# A minibinder interface on enoyl-CoA hydratase

Target, an enoyl-CoA hydratase from Actinomycetes (possibly a single domain of it): MRTINGIDEFESLIGQELGSSEWLTMDQDAINAFADVTGDHQWIHVDEERAAEGPYGATIVHGFFTLALIPKFSSEVFTIEGVAIRVNYGLNKVRFLQPVVVGSRLRGKVEVKDVIRGEKGTQVILKQTIEIDGQERPACIAEVVTLLVE

Starting minibinder, 77 residues: GGNGSMTLAEAWKKFRKIQEEHDDALYDLLQEKGFSADELDAKIDAKYAEKLEDLAEELAENLTEEDFKAETAEEFI

A model of the two together, with the target as the first chain:
């Protein structure tokens, strides 16, 4: 866990890795819960018997689930002090780069890509990589935009 | 007939190979140039889409034979 003191410190960290979260095991109960909340019950995610004979040999985590884990993983990597407001402002780009079979372990790696000061706040651009334990190619890479207002 | 057609397992193997090639190419590009390489991303995506269209045509020619449900074919593609 790293504490970042205000926007000036974020600027000094551009191009640097802030760290990685703990590993999270993706079990079928979690996948089913995400399916229930989002309404995405495609058989590749929830039908264990059919998926075992399917293209991945097991059920897989929803691509959007790997993205949705970013706030959890990010909160394990760093906190920000010296700002009044933090807004999940958006995403510049996202790529899903590998299916994640059930039982895989995921973690989030966070790198500061850019800090853009503006009149109505500062945009911090974080490169978020959702890594799969034991594999070089990650599940997801995203540029996440956080708006900070002092 | 069915003796010369692609099996479901073979179709999924072809799909996974196409998917893995696309994922590798994108990851290599992202490591080299980051997200700022939008034109190159589009070319990689277009090649992937073309290969998937070719596979879909192959499936349509072979899967109208008995062992593959329309719903399954749509989910595969």

The site on the target ran from a helix-and-loop patch around W43, P55 and Y56, past L97, R137 and I141, to a strand bearing the positively charged K93 and R95. The binder's first helix lay across much of this surface, and F35, in the following loop, rested on the target's strands. Acidic residues on the binder's second helix paired with target K93 and R95, while its C-terminal tail reached target W43.

All structures and binding changes here were predicted computationally, and none was confirmed by measurement. Every mutation was made in the binder, and each variant was built on and compared with the best design so far.

## The first helix against target L97 and R137

R16I/D23L/L26F changed the binding face of the first helix. R16 had rested on target P55 and hydrogen-bonded to its backbone, D23 had touched target L97 and R137, and L26 had lain against target R95 and L97. There was reason to expect that these mutations weakened binding, and they were dropped. The variant could not be placed reliably on the target, so no contacts explained the loss, and no single mutation could be blamed.

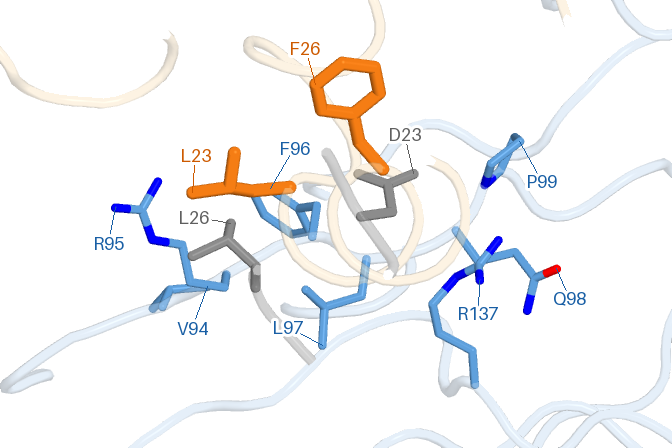
D23L and L26F, overlaid on the earlier design's pose near target R95, L97 and R137, with old side chains in gray, new ones in orange and target residues in blue. These views use one predicted model apiece and draw its polar contacts as dashes; some don't hold up in repeat predictions, and the text doesn't count them.

D23T/Y27L replaced the same aspartate along with Y27, whose ring had spanned target L97, E136, R137, P138 and I141. Swapping in the pair was predicted to leave a weaker binder, so the starting design stayed. The binding pose was again uncertain. Leucine may have covered too little of the surface that tyrosine had occupied, but its effect was not separated from that of threonine.

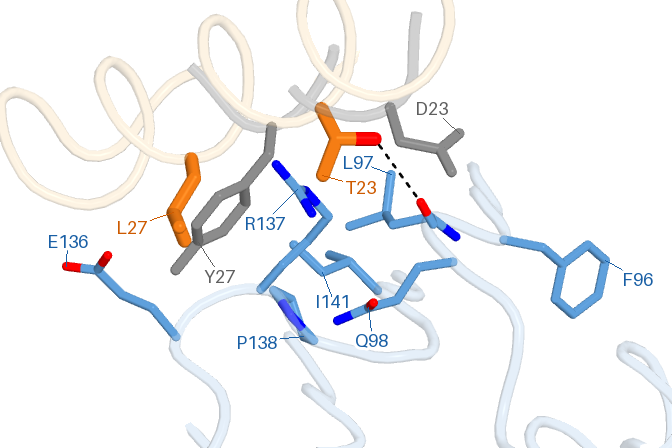
Y27L and D23T beside target L97, E136, R137, P138 and I141.

D23L was then made alone, at the contact with target L97 and R137. The computed outcome was a binder likely looser than the best design so far, and it was set aside. No dependable pose emerged to show why. The mutation was enough to hurt in this particular sequence background.

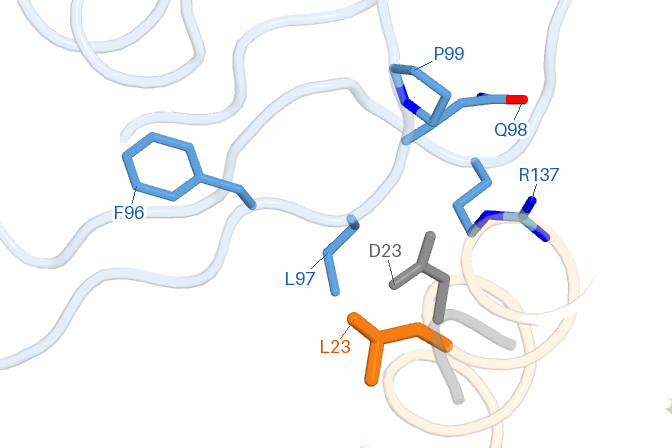
D23L, superimposed on the earlier design's pose, near target L97, Q98 and R137.

W12Y/L30W altered both ends of the helix's binding face. W12 had sat against target W43, E53, G54 and P55, and L30 against target R95 and L97. With both introduced, predicted binding held about steady, and neither was kept. The binder shifted: Y12 had no lasting contact, while W30 lay against target K127, Q128 and I141 through E143, with hydrogen bonds to K127 and T129. Binder F35 gained contacts with target R95 and E143, but binder Q19 lost its hydrogen bond to target Y56. Gains at one end may have offset losses at the other.

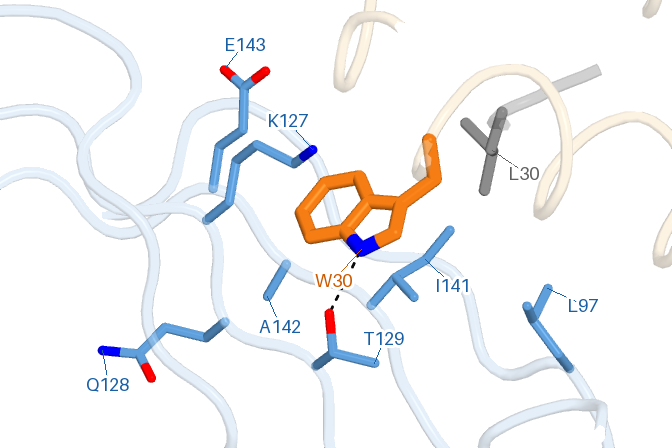
L30W among target K127, Q128, T129, I141 and E143.

D24Q removed the charge from a residue that had formed a salt bridge with target R137. Once it was introduced, the design became a tighter binder in the model, and the mutation was carried forward. Q24 hydrogen-bonded to the same arginine, and binder F15 came to rest on target P55. The longer, neutral side chain may have let the helix settle better while still engaging the arginine.

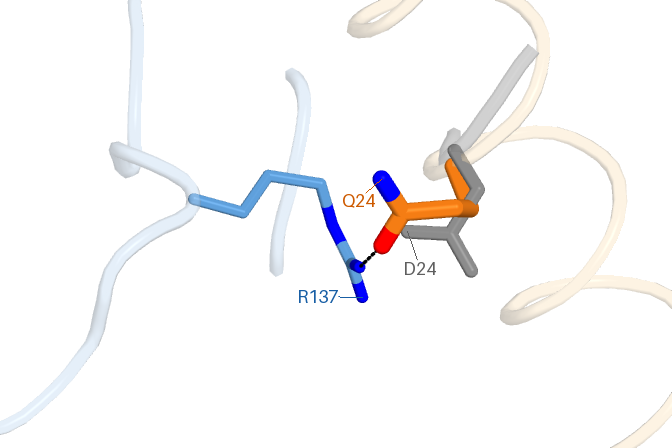
D24Q next to target R137.

## The charged strand and the flanking contacts

D41E lengthened a second-helix side chain that by then formed salt bridges with both target K93 and R95. Against the best design so far, the variant was predicted to bind more tightly, and it took that design's place. E41 kept both bridges, while binder F35 lost its contact with target A142. The contacts did not explain the gain, though an extra methylene could have let the charges pair with less strain.

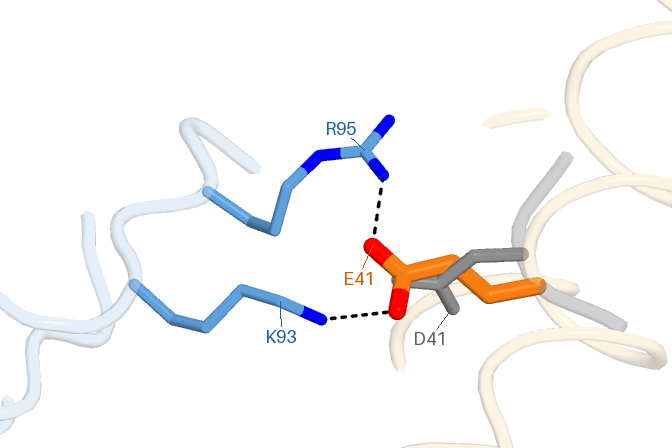
D41E facing target K93 and R95.

L26E/E71F/E75K combined changes in the first helix, third helix and tail. L26 had touched target R95 and L97, E71 had formed a salt bridge with target R50, and E75 had hydrogen-bonded to target W43. The set was expected to weaken binding and was not kept. E26 retained its neighbours and added a salt bridge to target R95, but binder D45 lost its own bridge to that arginine. F71 found no stable partner, and K75 only grazed target Q42 and I44. The new charge pair may merely have displaced an old one, although the cost could not be assigned to one mutation.

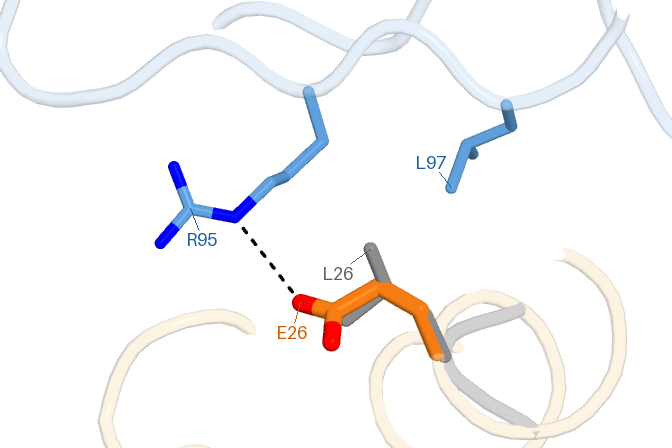
L26E beside target R95 and L97.

In S36D/E71F/E74V, only E71 had previously held a steady contact, its salt bridge with target R50. Swapping in the three was predicted to give a stronger binder, and all were carried forward. V74 nestled against target W43 and I44. D36 paired with target K113, despite lying near the negative charge of target E143, and F71 again had no lasting contact. The backbone of binder E75 also gained a hydrogen bond to target Q42. Covering a hydrophobic patch and adding a salt bridge were both plausible contributions, but neither was tested alone.

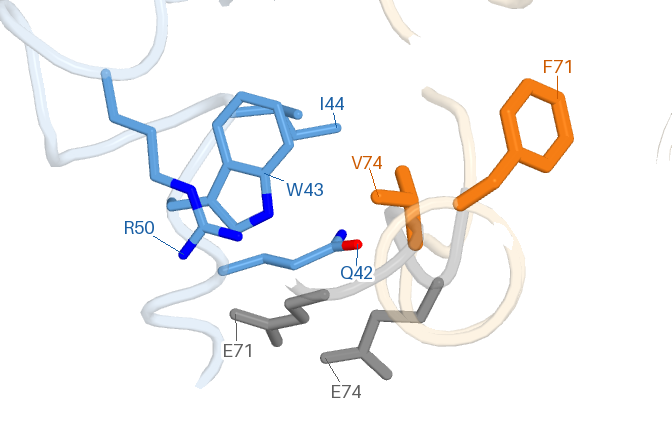
E74V and E71F with target Q42, W43, I44 and R50.

L30T put a smaller, more polar residue where leucine now touched target R95 and I141. The variant was computed to be about on par with the best design so far, and leucine stayed. T30 only brushed target I141, and binder Y27 drew away from target L97 and I141. The thinner packing did not explain the unchanged outcome, unless those contacts had contributed little.

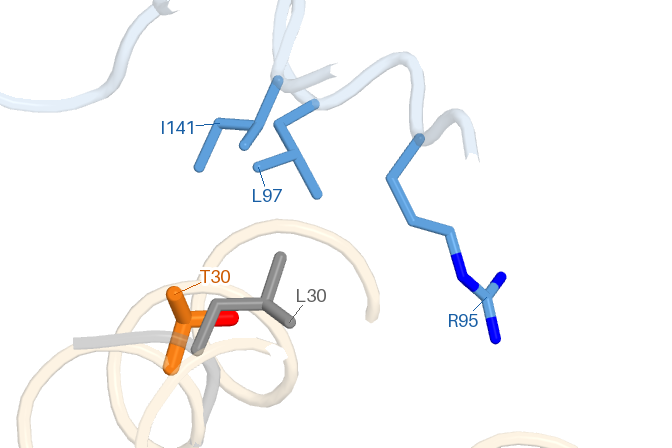
L30T near target R95, L97 and I141.

R16Y/E41W exchanged two charged residues for aromatic ones. R16 had lain along target P55, Y56 and P99, and E41 had bridged target K93 and R95. Introducing them gave far looser predicted binding, and the variant was discarded. Y16 touched only target Y56, and W41 leaned on target R95 with both salt bridges gone. Binder I77 also lost its backbone hydrogen bond to target G63. Lost charge pairing and reduced coverage of the target's loops were both likely costs, in unknown proportion.

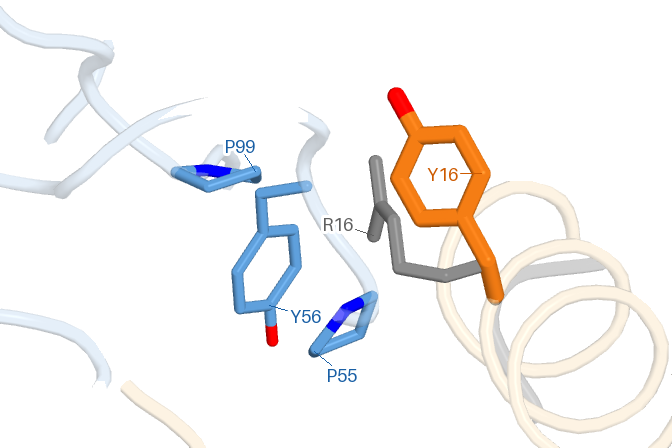
R16Y beside target P55, Y56 and P99.

D38G/A73G placed glycines in the second and third helices. D38 had formed a salt bridge with target K93, whereas A73 had scarcely reached target Q42. With both in place, the design was modelled as a weaker binder, and neither was retained. G38 lost the bridge, G73 remained marginal, and binder L26, F35 and E41 stopped packing against target R95. The missing charge could have been responsible, as could glycine's tendency to destabilize helices.

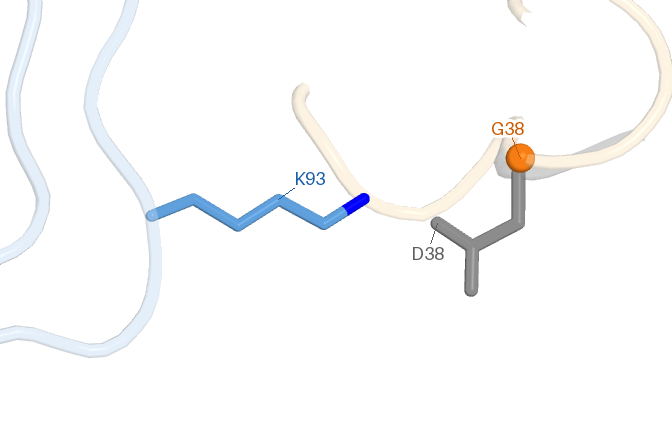
D38G opposite target K93.

## The tail and the target loop from L97 to P99

E75K, this time alone, reversed the charge of a tail residue whose backbone hydrogen-bonded to target Q42. The variant and the best design so far were predicted to bind about equally, so glutamate stayed. K75 kept that bond, although binder I77 lost its backbone bond to target G63. A contact made through the main chain probably depended little on the side chain's charge.

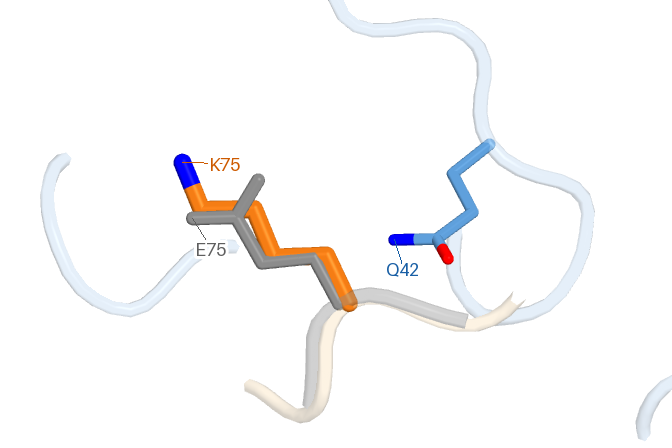
E75K next to target Q42.

D23N substituted a neutral amide of similar size for the aspartate resting on target L97 and R137. It was expected to make binding neither stronger nor weaker, and was not adopted. N23 kept both contacts and added a hydrogen bond to the backbone of target L97, while the bond between binder I77 and target G63 was lost. The negative charge appeared dispensable here, even beside an arginine.

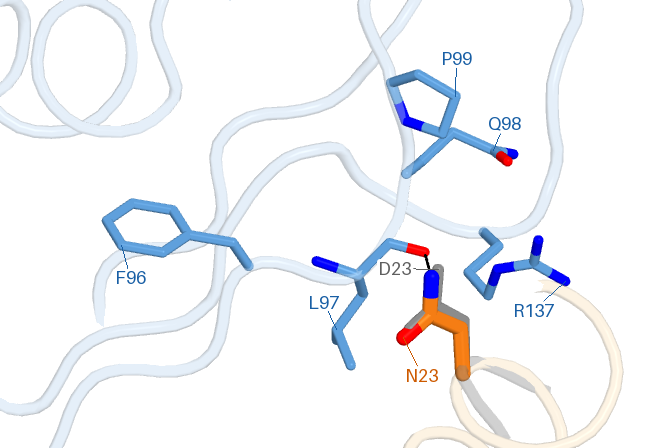
D23N near target L97, Q98 and R137.

D23L/L30F changed that aspartate together with L30, which had touched target R95 and I141. Swapping in both was predicted to leave a stronger binder, which became the best design so far. L23 lay against target L97 and R137, and F30 against target R95 and L97. Binder F35 gained contact with target V94, and binder I77 gained a backbone hydrogen bond to target Y56. The new side chains plausibly enclosed target L97 in a more hydrophobic surface. Since D23L alone had hurt the starting design, its effect seemed to depend on F30, on the mutations accumulated since, or on both.

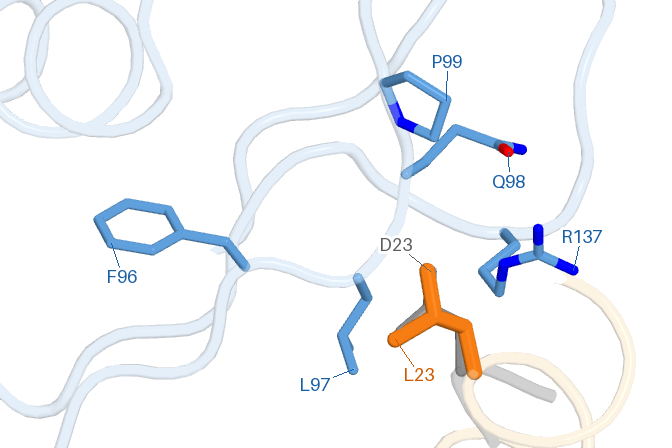
D23L with target F96, L97, Q98, P99 and R137.

L23A trimmed the leucine that lay against target L97 and R137. The computed result was a binder likely looser than the best design so far, and leucine was retained. A23 reached only target L97. Despite some new contacts elsewhere, binder E20 lost a salt bridge to target R137, and binder Y27 and F30 lost contact with target I141 and L97, respectively. In this background, leucine's bulk probably filled space that a methyl group could not.

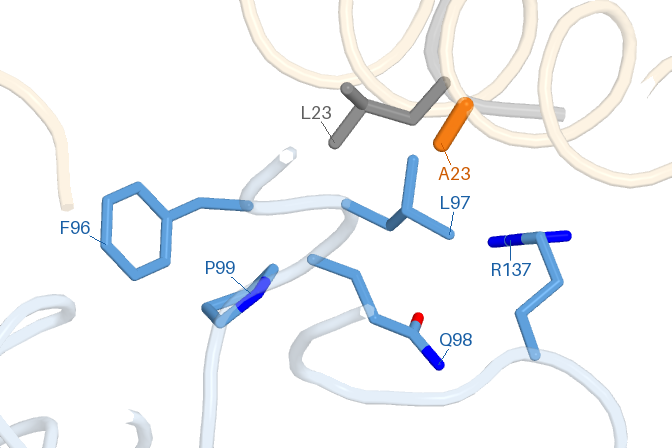
L23A beside target L97, Q98 and R137.

I77Y changed the binder's C-terminal residue, which had touched target P99 and made backbone hydrogen bonds to target Y56 and G63. Introducing tyrosine gave looser predicted binding, so isoleucine stayed. Y77 lay against target F96, Q98 and P99 and hydrogen-bonded to the backbone of Q98, but both earlier bonds disappeared. Accommodating the larger ring may have pulled the tail's main chain off its anchors.

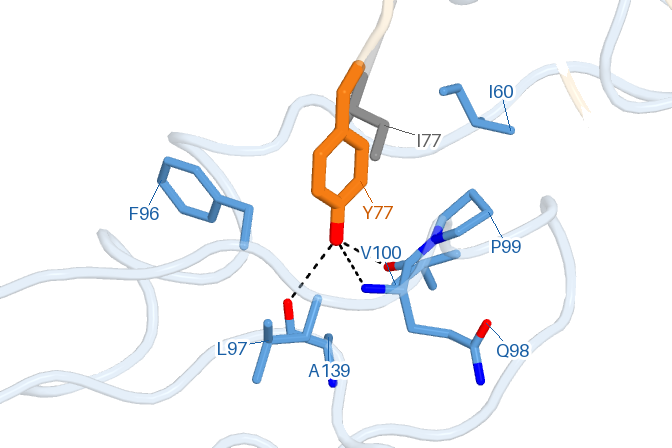
I77Y among target I60, F96, Q98 and P99.

## The interface as a whole

The best design overall was the one reached with D23L/L30F. It carried D23L/D24Q/L30F/S36D/D41E/E71F/E74V relative to the starting design and was predicted to bind far better.

Final sequence: GGNGSMTLAEAWKKFRKIQEEHLQALYDLFQEKGFDADELEAKIDAKYAEKLEDLAEELAENLTEEDFKAFTAVEFI

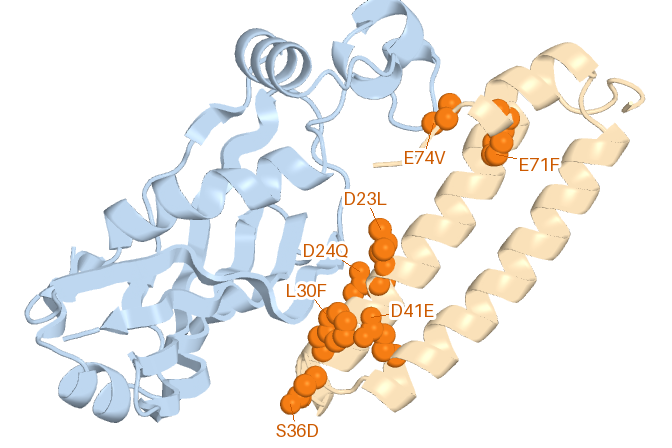
The whole final complex, with the target in pale blue, the binder in pale orange and side chains that differ from the start as orange spheres.

At the centre of the site, the predictions favored hydrophobic coverage of target L97, I141 and the long side chains of R95 and R137. Binder L23, L26, Y27, F30 and F35 supplied it. Leucine at binder position 23 was preferred to alanine, but was favorable only in the later design containing F30. At binder position 24, a hydrogen-bonding glutamine suited target R137 better than a salt-bridging aspartate.

Opposite target K93 and R95, the predictions favored acidic residues at binder positions 38 and 41, with glutamate preferred to aspartate at 41. At the other end, binder W12, R16 and Q19 met the target's W43, P55 and Y56 patch, and the tail was better served by isoleucine than tyrosine at 77, with its backbone hydrogen bonds intact. A small hydrophobic residue at binder position 74 and an acid at 36 were favored as part of a group with F71, while position 75 tolerated either charge.

The changes to avoid, by these predictions, were aromatics at binder positions 16 and 41 together, paired glycines at 38 and 73, and the combinations that removed the Y27 ring or put a charge at 26. An added salt bridge or hydrogen bond did not reliably improve predicted binding when existing contacts were lost along with it.